Designing a minibinder for a Bacillaceae Zn-dependent protease

A phenylalanine sits on a loop of this Zn-dependent protease from Bacillaceae, in a short stretch that also holds a tyrosine, a proline and two arginines. That loop and the lysine-bearing helices nearby form the site for a 78-residue helical minibinder. All structures and outcomes here are computed predictions, and real binding may differ.

Target sequence: MSVIRTDKWLKQEMYLDPLKLCTKLERYFQDVTEYDIFQHLSRNGMYRHRLKNGDEFIENLSKTNIYKIVKQEHLYLMNKWNGPDIPIFILPSDYTNRKLINEFNGKSGLAFHDKLFLFISDDNSINEIKALFTHEYNHVCRLLHYPKKERKYTLLDTIILEGLAENAVRERFGKSYLASWTAYYSSDNLRKFWEKIISPNKHLIITNRKHNELLYGLRFYPRMLGYAVGYYLVVNYVEENKISMEELLCIPSERIPPQ

Starting binder: MSKEDDKKIEKFEKSITPEELAKFINAYVHGSKSISKEKYDELSKLLVPEFIKYLNFFKEFTQEEINSIDFSQKTEND

Computed backbone of the complex, before any changes:
């Protein structure tokens, strides 16, 4: 089955230590150690320190029946978006990360072409978790239906990837479950940001330092700049073309901005 | 960008809040006087060519639009 029973792992004292838990994950990766997995997952929002309240976290997961809920979401979206059957992991988020708590309500996710992680806290509602899964599973489906090698991903590809995923949240759950960065800027500001900042840099590959600086709004760029612009571009394309998410997942990134 | 330019940018970052950055941009782009001349002159000594290109993008923005932009930074990737 696709949703892995990580609650069974967390019932064992040794697996409250995230490094030890990552030994259970080695079989899902190729040629990486549990340390490499830990470093990558913790950078993306997984808990970094031995859980002191593991029993409470597990009890909360049982009360919400989250494994069944995520399984139902997976089956629904897999049919809707013609997506893959993949392992899905639900793990504790990093409660020591103030950015994660303050800006993402203690939740994040990480998508691969062949597996998916949800990092959540006790305070996340069922609909927040459904929205998170919707966003992350959209990434998996985009990677399947737009099979461009990751090393060739440009800044344009990355912002469209993020914009597609958040547009899917908008369509399923409405504005109340959108990430805060979708509302940071007016349409006129977003048009100028695209024209003057993002479009001139749209070909930067993922390994270029400036790619992530523009994506997240680091250094002095407007906060979450690339994300906000990507969402703006996708929503405009959808409104102009009356196109479904199923159709969008195949559209080359270069077709989505204004021509 | 050189390591020397990176040091100047870092020093600039430590010298200014996000709200003050909007004021500095308005002073640079529009001649606004919402930041003191002394602070403007000190910050201007830290400008590097790449940052000047960045500031010039804001010539298309009004002062009100610049004031509405959230410049709060997250440097987790460094």
């Amino acid at each position: 089955m696709s949703v892995i029973r990580t609650d069974k792992w967390l019932k064992q004292e040794m697996y409250l230590d995230p490094l030890k838990l990552c030994t259970k994950l080695e079989r899902y990766f190729q040629d990486v150690t549990e340390y490499d997995i830990f470093q990558h997952l913790s950078r993306n929002g997984m808990y970094r320190h031995r859980l002191k309240n593991g029993d409470e976290f597990i009890e909360n997961l049982s009360k919400t029946n989250i494994y069944k809920i995520v399984k139902q979401e997976h089956l629904y979206l897999m049919n809707k978006w013609n997506g893959p059957d993949i392992p899905i992991f639900i793990l504790p988020s990093d409660y020591t990360n103030r950015k994660l708590i303050n800006e993402f309500n203690g939740k994040s996710g990480l998508a691969f072409h062949d597996k998916l992680f949800l990092f959540i806290s006790d305070d996340n509602s069922i609909n927040e978790i459904k929205a998170l899964f919707t966003h992350e599973y959209n990434h998996v489906c985009r990677l399947l239906h737009y099979p461009k090698k990751e090393r060739k991903y440009t800044l344009l590809d990355t912002i469209i990837l993020e914009g597609l995923a958040e547009n899917a949240v908008r369509e399923r759950f409405g504005k109340s479950y959108l990430a805060s960065w979708t509302a940071y800027y007016s349409s006129d500001n977003l048009r100028k940001f695209w024209e003057k900042i993002i479009s001139p840099n749209k070909h930067l590959i993922i390994t270029n330092r400036k790619h992530n600086e523009l994506l997240y709004g680091l250094r002095f760029y407007p906060r979450m700049l690339g994300y906000a612009v990507g969402y703006y571009l996708v929503v405009n394309y959808v409104e102009e073309n009356k196109i479904s998410m199923e159709e969008l997942l195949c559209i080359p990134s270069e077709r989505i901005p204004p021509q | 960008m050189s390591k020397e330019d990176d040091k100047k940018i870092e020093k600039f970052e430590k010298s200014i809040t996000p709200e003050e950055l909007a004021k500095f941009i308005n002073a640079y782009v529009h001649g606004s006087k919402s930041i003191s001349k002394e602070k403007y002159d000190e910050l201007s000594k830290l400008l590097v060519p790449e940052f000047i290109k960045y500031l010039n993008f804001f010539k298309e923005f009004t002062q009100e639009e610049i004031n509405s932009i959230d410049f709060s930074q997250k440097t987790e990737n460094d």

Residues numbered up to 78 below belong to the binder, and all higher numbers, including that phenylalanine, Phe220, belong to the target. Each design is made from and compared with the current lead, the best design so far, which at first is the starting binder.

Q: What does E13P, in the binder's first helix, do?

A: It is predicted to weaken binding. Glu13 rests against the target's Phe220, but with proline the model cannot place the binder reliably, so there are no new contacts to compare. Proline lacks a backbone amide hydrogen and may disrupt the helix.

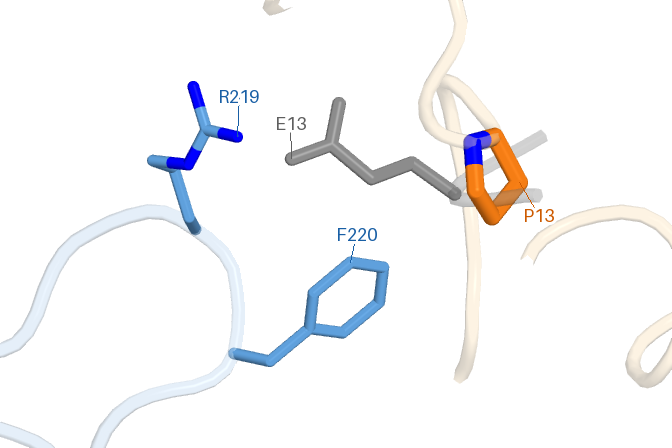
E13P near target Arg219 and Phe220, with the old side chain gray, the new one orange and the target's residues blue. Throughout, dashed lines are the polar contacts of just the one model drawn; the discussion ignores those that don't recur across predictions.

Q: How does E13Y/E60D, in the first helix and a loop, compare?

A: Predicted affinity is about the same. Tyr13 gives up the Phe220 contact and only grazes Arg219. Asp60 keeps the backbone hydrogen bond to Lys192 and the contact with Lys196, adding a salt bridge to the latter. The edits may offset each other, or both may matter little.

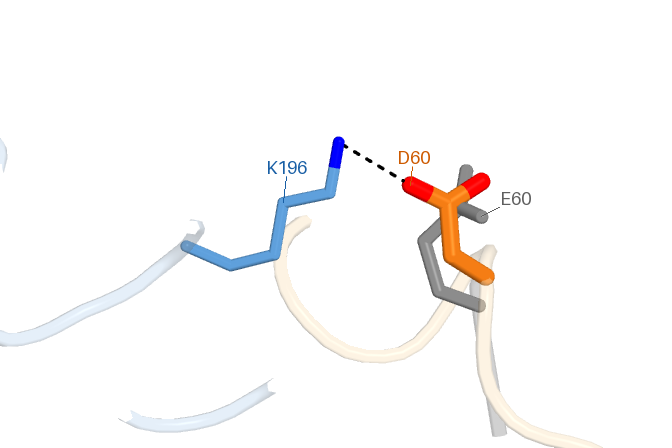
E60D beside target Lys196.

Q: What about L21I in the second helix?

A: The model sees no real change. Isoleucine lies against Phe220 as leucine does, and binder Ile16 now reaches the ring too. Either branching pattern seems to suit this hydrophobic contact.

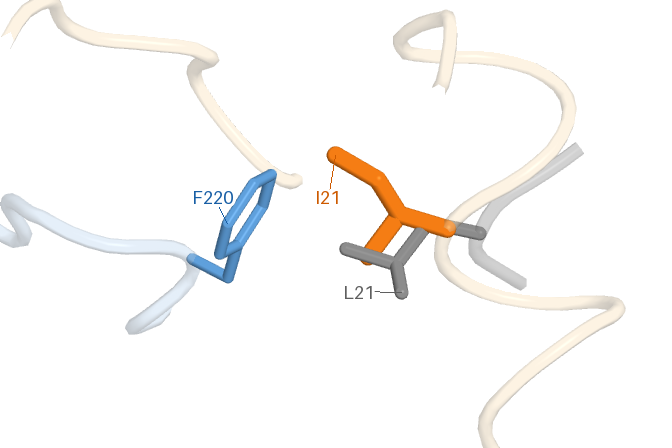
L21I beside target Phe220.

Q: What follows from K74Y, in the binder's tail?

A: This design is about as likely to bind, by the model. Lys74 touches the target's Lys99, whereas Tyr74 leans on Glu103 and hydrogen bonds to it and to Arg223. Such bonds may earn little because they replace bonds to water.

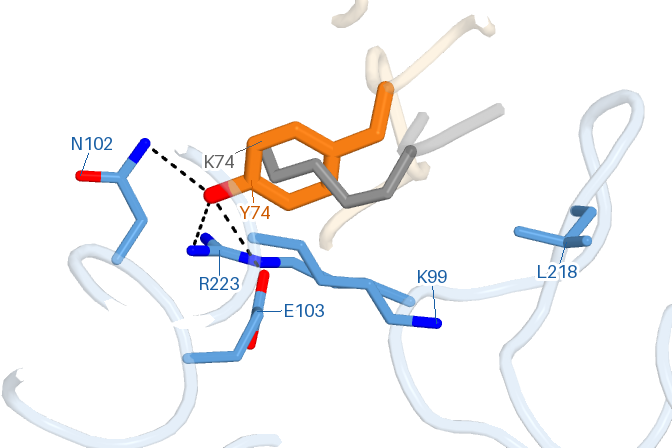
K74Y among target Lys99, Asn102, Glu103, Leu218 and Arg223.

Q: How does F51L/D70Y, in the fourth and fifth helices, fare?

A: It is predicted to bind far better and becomes the current lead. Leu51 keeps the contact Phe51 makes with Phe220. Asp70 holds Arg223 through packing, a salt bridge and a backbone hydrogen bond; Tyr70 instead lies against Pro222 and hydrogen bonds to the backbone of Phe220. Aromatic rings often pair well with proline, which may help here.

The binder also shifts. Glu50 and Glu60 gain salt bridges to Arg219 and Lys196 respectively, and Ile69 reaches Tyr185, while Asp6 releases Arg219 and both Glu13 and Gln73 leave Phe220. Since the edits come together, neither can take sole credit.

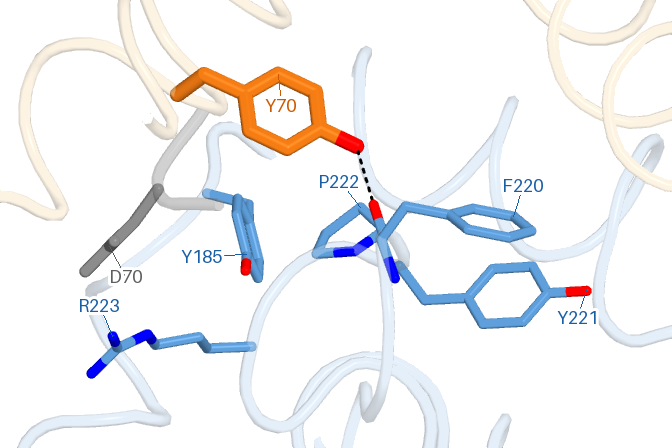
D70Y with target Tyr185, Phe220, Tyr221, Pro222 and Arg223.

Q: What happens with Y70E at that same fifth-helix position?

A: Predicted affinity is far lower. Glu70 forms a salt bridge to Arg223 and backbone hydrogen bonds to it and Tyr185, but the tyrosine's contacts with Phe220 and Pro222 vanish. The binder moves, and although Ser72 gains hydrogen bonds, Ile9 loses Arg219 and Phe220. Fitting against the target loop appears more valuable here than matching its charge.

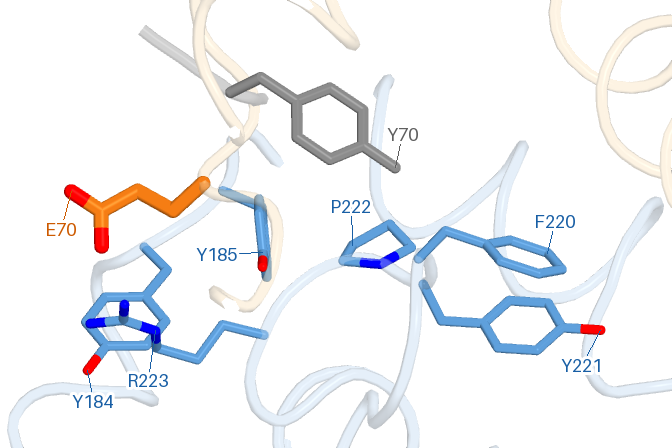
Y70E with target Tyr185 and the loop from Phe220 to Arg223.

Q: What is the effect of N77D, near the end of the tail?

A: Predicted binding is essentially unchanged. Neither asparagine nor aspartate makes a lasting contact with the target, so the added charge presumably has no partner.

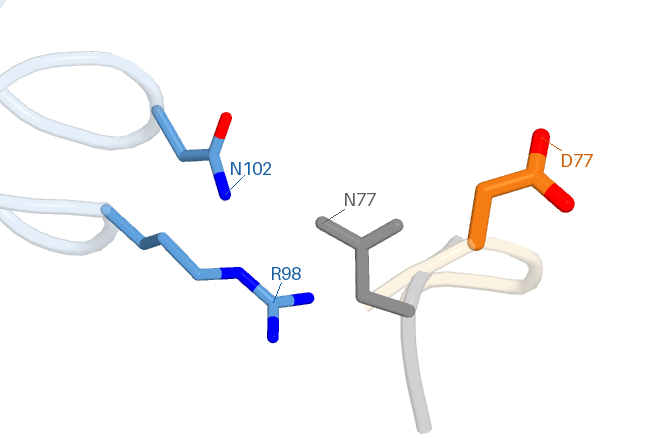
N77D with target Arg98 and Asn102.

Q: How does E50L/L51E, a swap of neighbors in the fourth helix, turn out?

A: The design is less likely to bind, by the model. Leu50 escapes the like charge of Glu213 but loses the salt bridge to Arg219 and finds no stable contact. Glu51 takes over that bridge and still touches Phe220, while the binder shifts and Ile9 leaves the ring. A carboxylate may be a poorer neighbor for Phe220 than leucine, though the two edits are not separated.

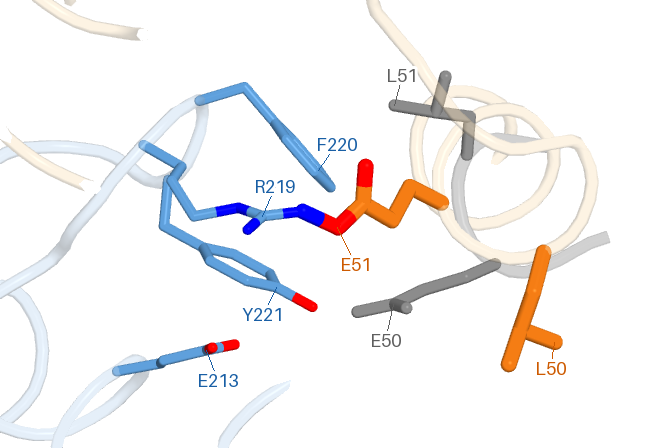
E50L/L51E with target Glu213, Arg219, Phe220 and Tyr221.

Q: What does an aromatic ring in the second helix, L21F, do?

A: Predicted affinity stays level. Phe21 meets Phe220 just as leucine does. Together with the isoleucine design, this suggests that position 21 accepts several hydrophobic shapes.

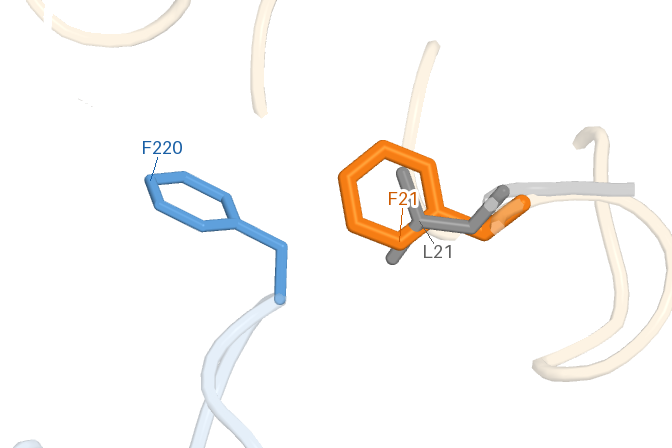
L21F beside target Phe220.

Q: What comes of E13D/E65N, in the first and fifth helices?

A: The pair is predicted to weaken binding greatly. In the current lead, Glu13 forms a salt bridge with Arg219, and Glu65 forms one with Lys192 despite lying near the acidic Asp188. The variant has no reliable placement. Shortening one acid and neutralizing the other could compromise both bridges, but the share of each edit is unknown.

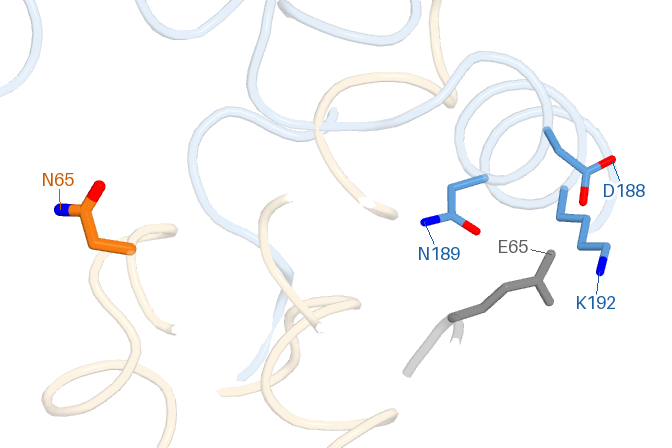
E65N, laid onto the earlier design's pose, with target Asp188, Asn189 and Lys192.

Q: What about F61Y, in the loop between the fourth and fifth helices?

A: It is predicted to bind worse. Phe61 nestles against Asn189, Lys192 and Phe193, whereas Tyr61 keeps only Lys192, and neighboring Glu60 loses its backbone hydrogen bond to that lysine. The added hydroxyl probably fits poorly against this target helix.

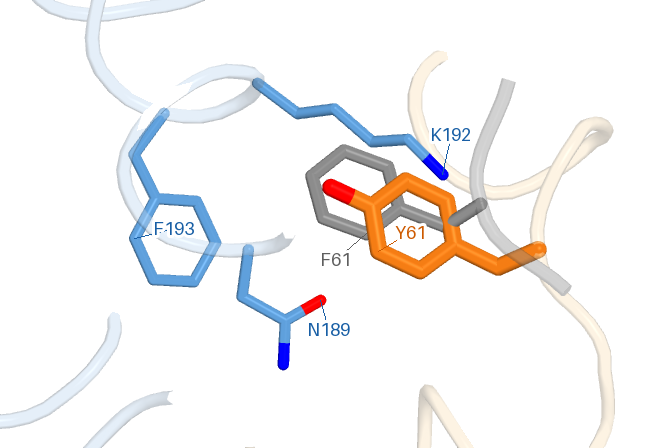
F61Y with target Asn189, Lys192 and Phe193.

Q: How does the design respond to Y54G in the fourth helix?

A: It is far less likely to bind, by the model. Tyr54 hydrogen bonds to the backbone of Phe220 and lies across Phe220, Tyr221 and Pro222. Glycine keeps none of this, and Ile9 also slips off Phe220. The lost contacts likely explain the drop, perhaps along with glycine's tendency to loosen a helix.

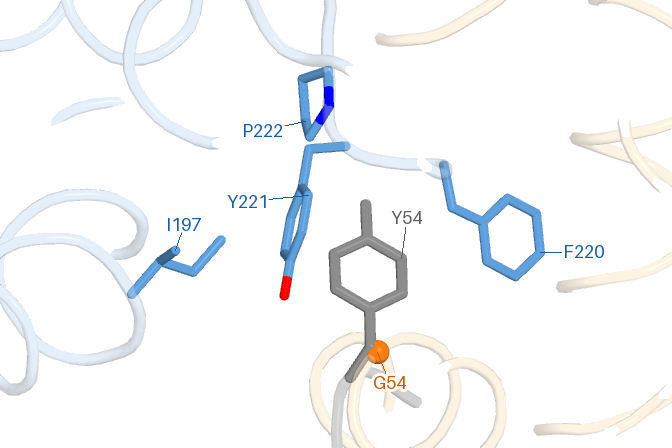
Y54G with target Ile197, Phe220, Tyr221 and Pro222.

Q: What does D6E, in the first helix, do?

A: It is predicted to strengthen binding, and the edit joins the current lead. Asp6 pairs with Arg209 alone, while Glu6 forms salt bridges to both Arg209 and Arg219. The extra methylene plausibly supplies the reach. The gain comes even though Ile9 and Glu50 lose their own contacts with Arg219.

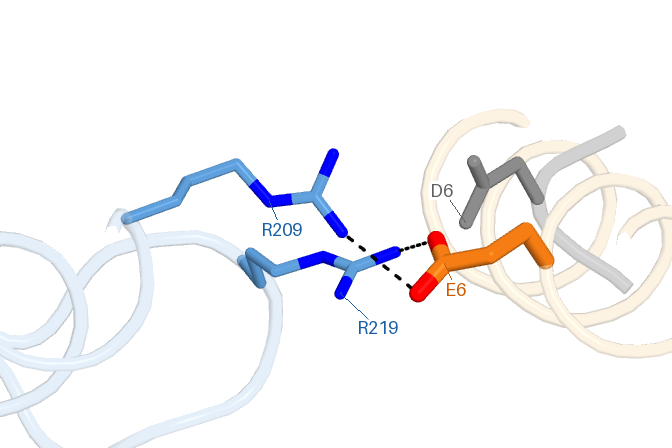
D6E with target Arg209 and Arg219.

Q: And F57S, in the fourth helix?

A: Predicted affinity is higher, so this design becomes the current lead. Phe57 touches Lys192, Phe193, Lys196 and Ile197, while Ser57 touches only Lys196. Elsewhere, Glu65 settles against Asn189 and Glu76 approaches the like-charged Glu103. These contacts do not readily explain the gain, though a small polar residue may sit more comfortably beside the lysines.

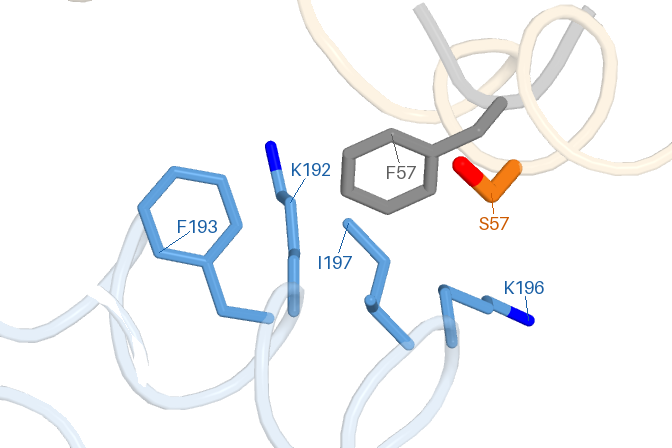
F57S with target Lys192, Phe193, Lys196 and Ile197.

Q: How does E13Y fare on its own?

A: It is predicted to bind about equally well. Tyr13 lies against Arg219 and Phe220 but cannot keep the glutamate's salt bridge. Arg219 also loses Glu6 and regains Glu50 as a partner. Added packing may balance the lost charge pairing.

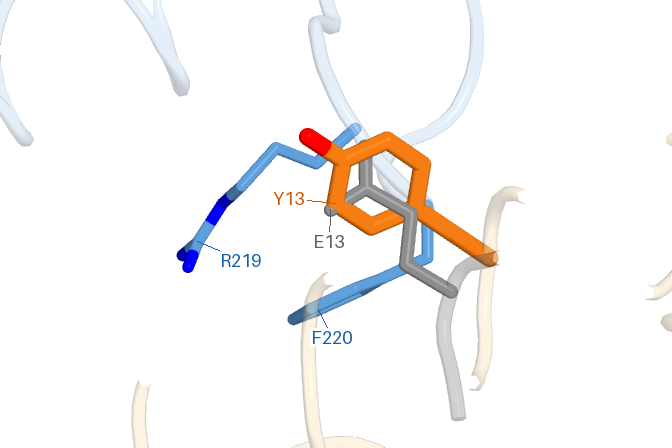
E13Y with target Arg219 and Phe220.

Q: What is the result of I69M in the fifth helix?

A: The design is predicted to bind far worse. Ile69 fits among Tyr185, Phe193 and Pro222; methionine keeps the two aromatic contacts but misses the proline. The size of the drop suggests that this spot needs isoleucine's compact, branched shape as well as its hydrophobicity.

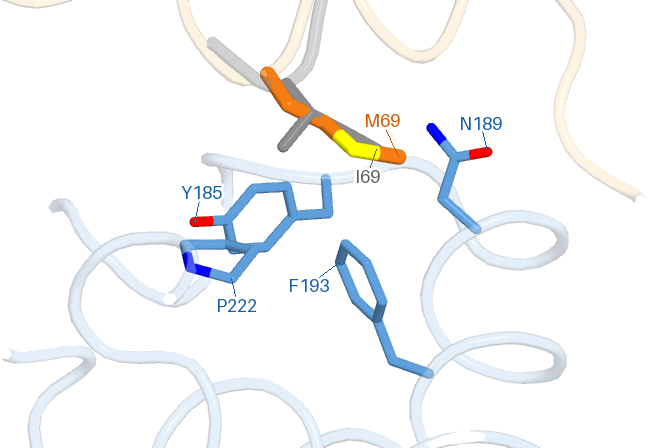
I69M with target Tyr185, Asn189, Phe193 and Pro222.

Q: What does the loop edit E60D do alone?

A: Predicted affinity holds steady. The shorter aspartate no longer rests on Lys196, but it keeps the salt bridge to it and the backbone hydrogen bond to Lys192. Either acid seems adequate.

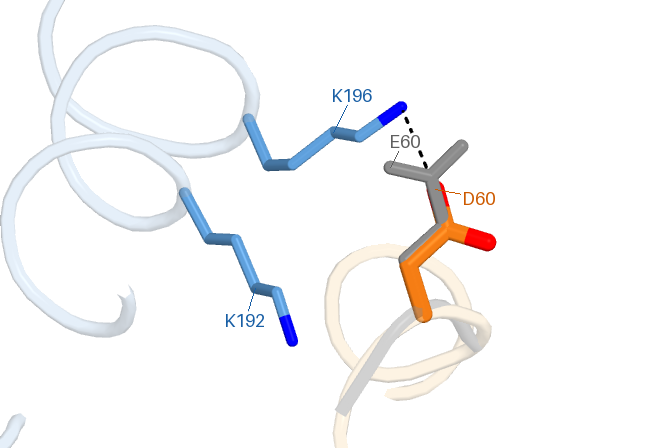
E60D with target Lys192 and Lys196.

Q: How does E6D/F61W, in the first helix and that same loop, compare?

A: Predicted affinity is much lower. Asp6 keeps Arg209 but loses Arg219, undoing an edit that helps on its own. Trp61 touches Asn189, Lys192 and Phe193 as phenylalanine does, yet Glu65 loses Asn189 and Ile69 loses Tyr185. The reversal probably explains part of the loss, and the larger ring may add to it by displacing its neighbors.

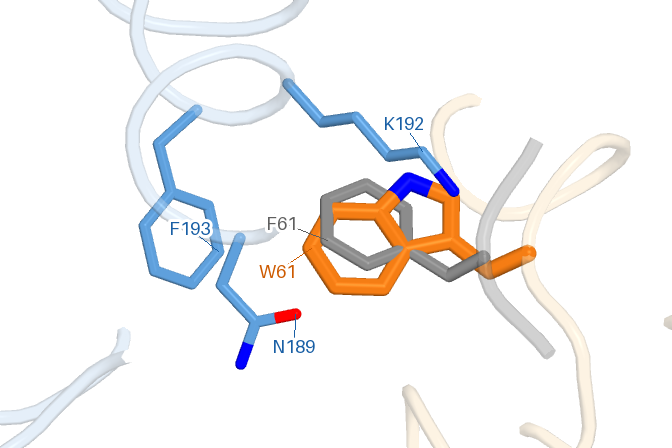
F61W with target Asn189, Lys192 and Phe193.

The best design overall carries D6E/F51L/F57S/D70Y. It is predicted to bind far better than the starting binder, and its interface is modelled with confidence.

Final binder: MSKEDEKKIEKFEKSITPEELAKFINAYVHGSKSISKEKYDELSKLLVPELIKYLNSFKEFTQEEINSIYFSQKTEND

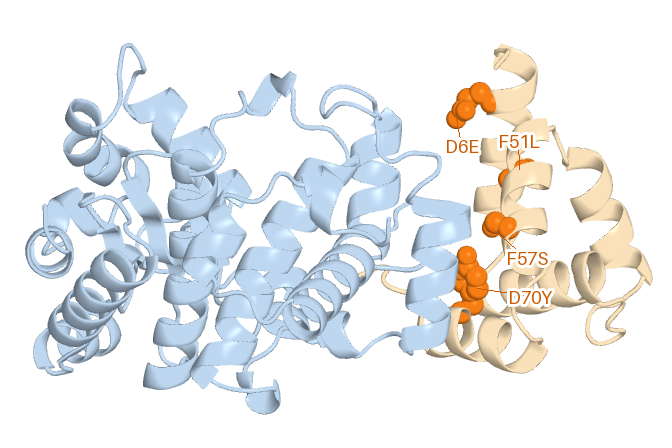
The final complex, with the target pale blue, the binder pale orange and the side chains that differ from the start as orange spheres.

Against this target, the predictions favor a binder that surrounds Phe220 with hydrophobic side chains, here Ile9, Leu21 and Leu51, and hydrogen bonds to its backbone through Tyr54 and Tyr70. Next to that cluster, they favor a branched Ile69 against Tyr185, Phe193 and Pro222, a plain phenyl ring at binder position 61, and serine over phenylalanine at 57. Around the edge, they favor acids that meet the target's basic residues: Glu6 for Arg209 and Arg219, Glu13 for Arg219, Glu50 for Lys210, either acid at 60 for Lys196, and Glu65 for Lys192.

The model tolerates other hydrophobic residues at 21, tyrosine at 13 and the edits tried in the tail. It disfavors proline at 13, glycine at 54, tyrosine at 61, methionine at 69 and glutamate at 70, along with the combinations E50L/L51E, E13D/E65N and E6D/F61W.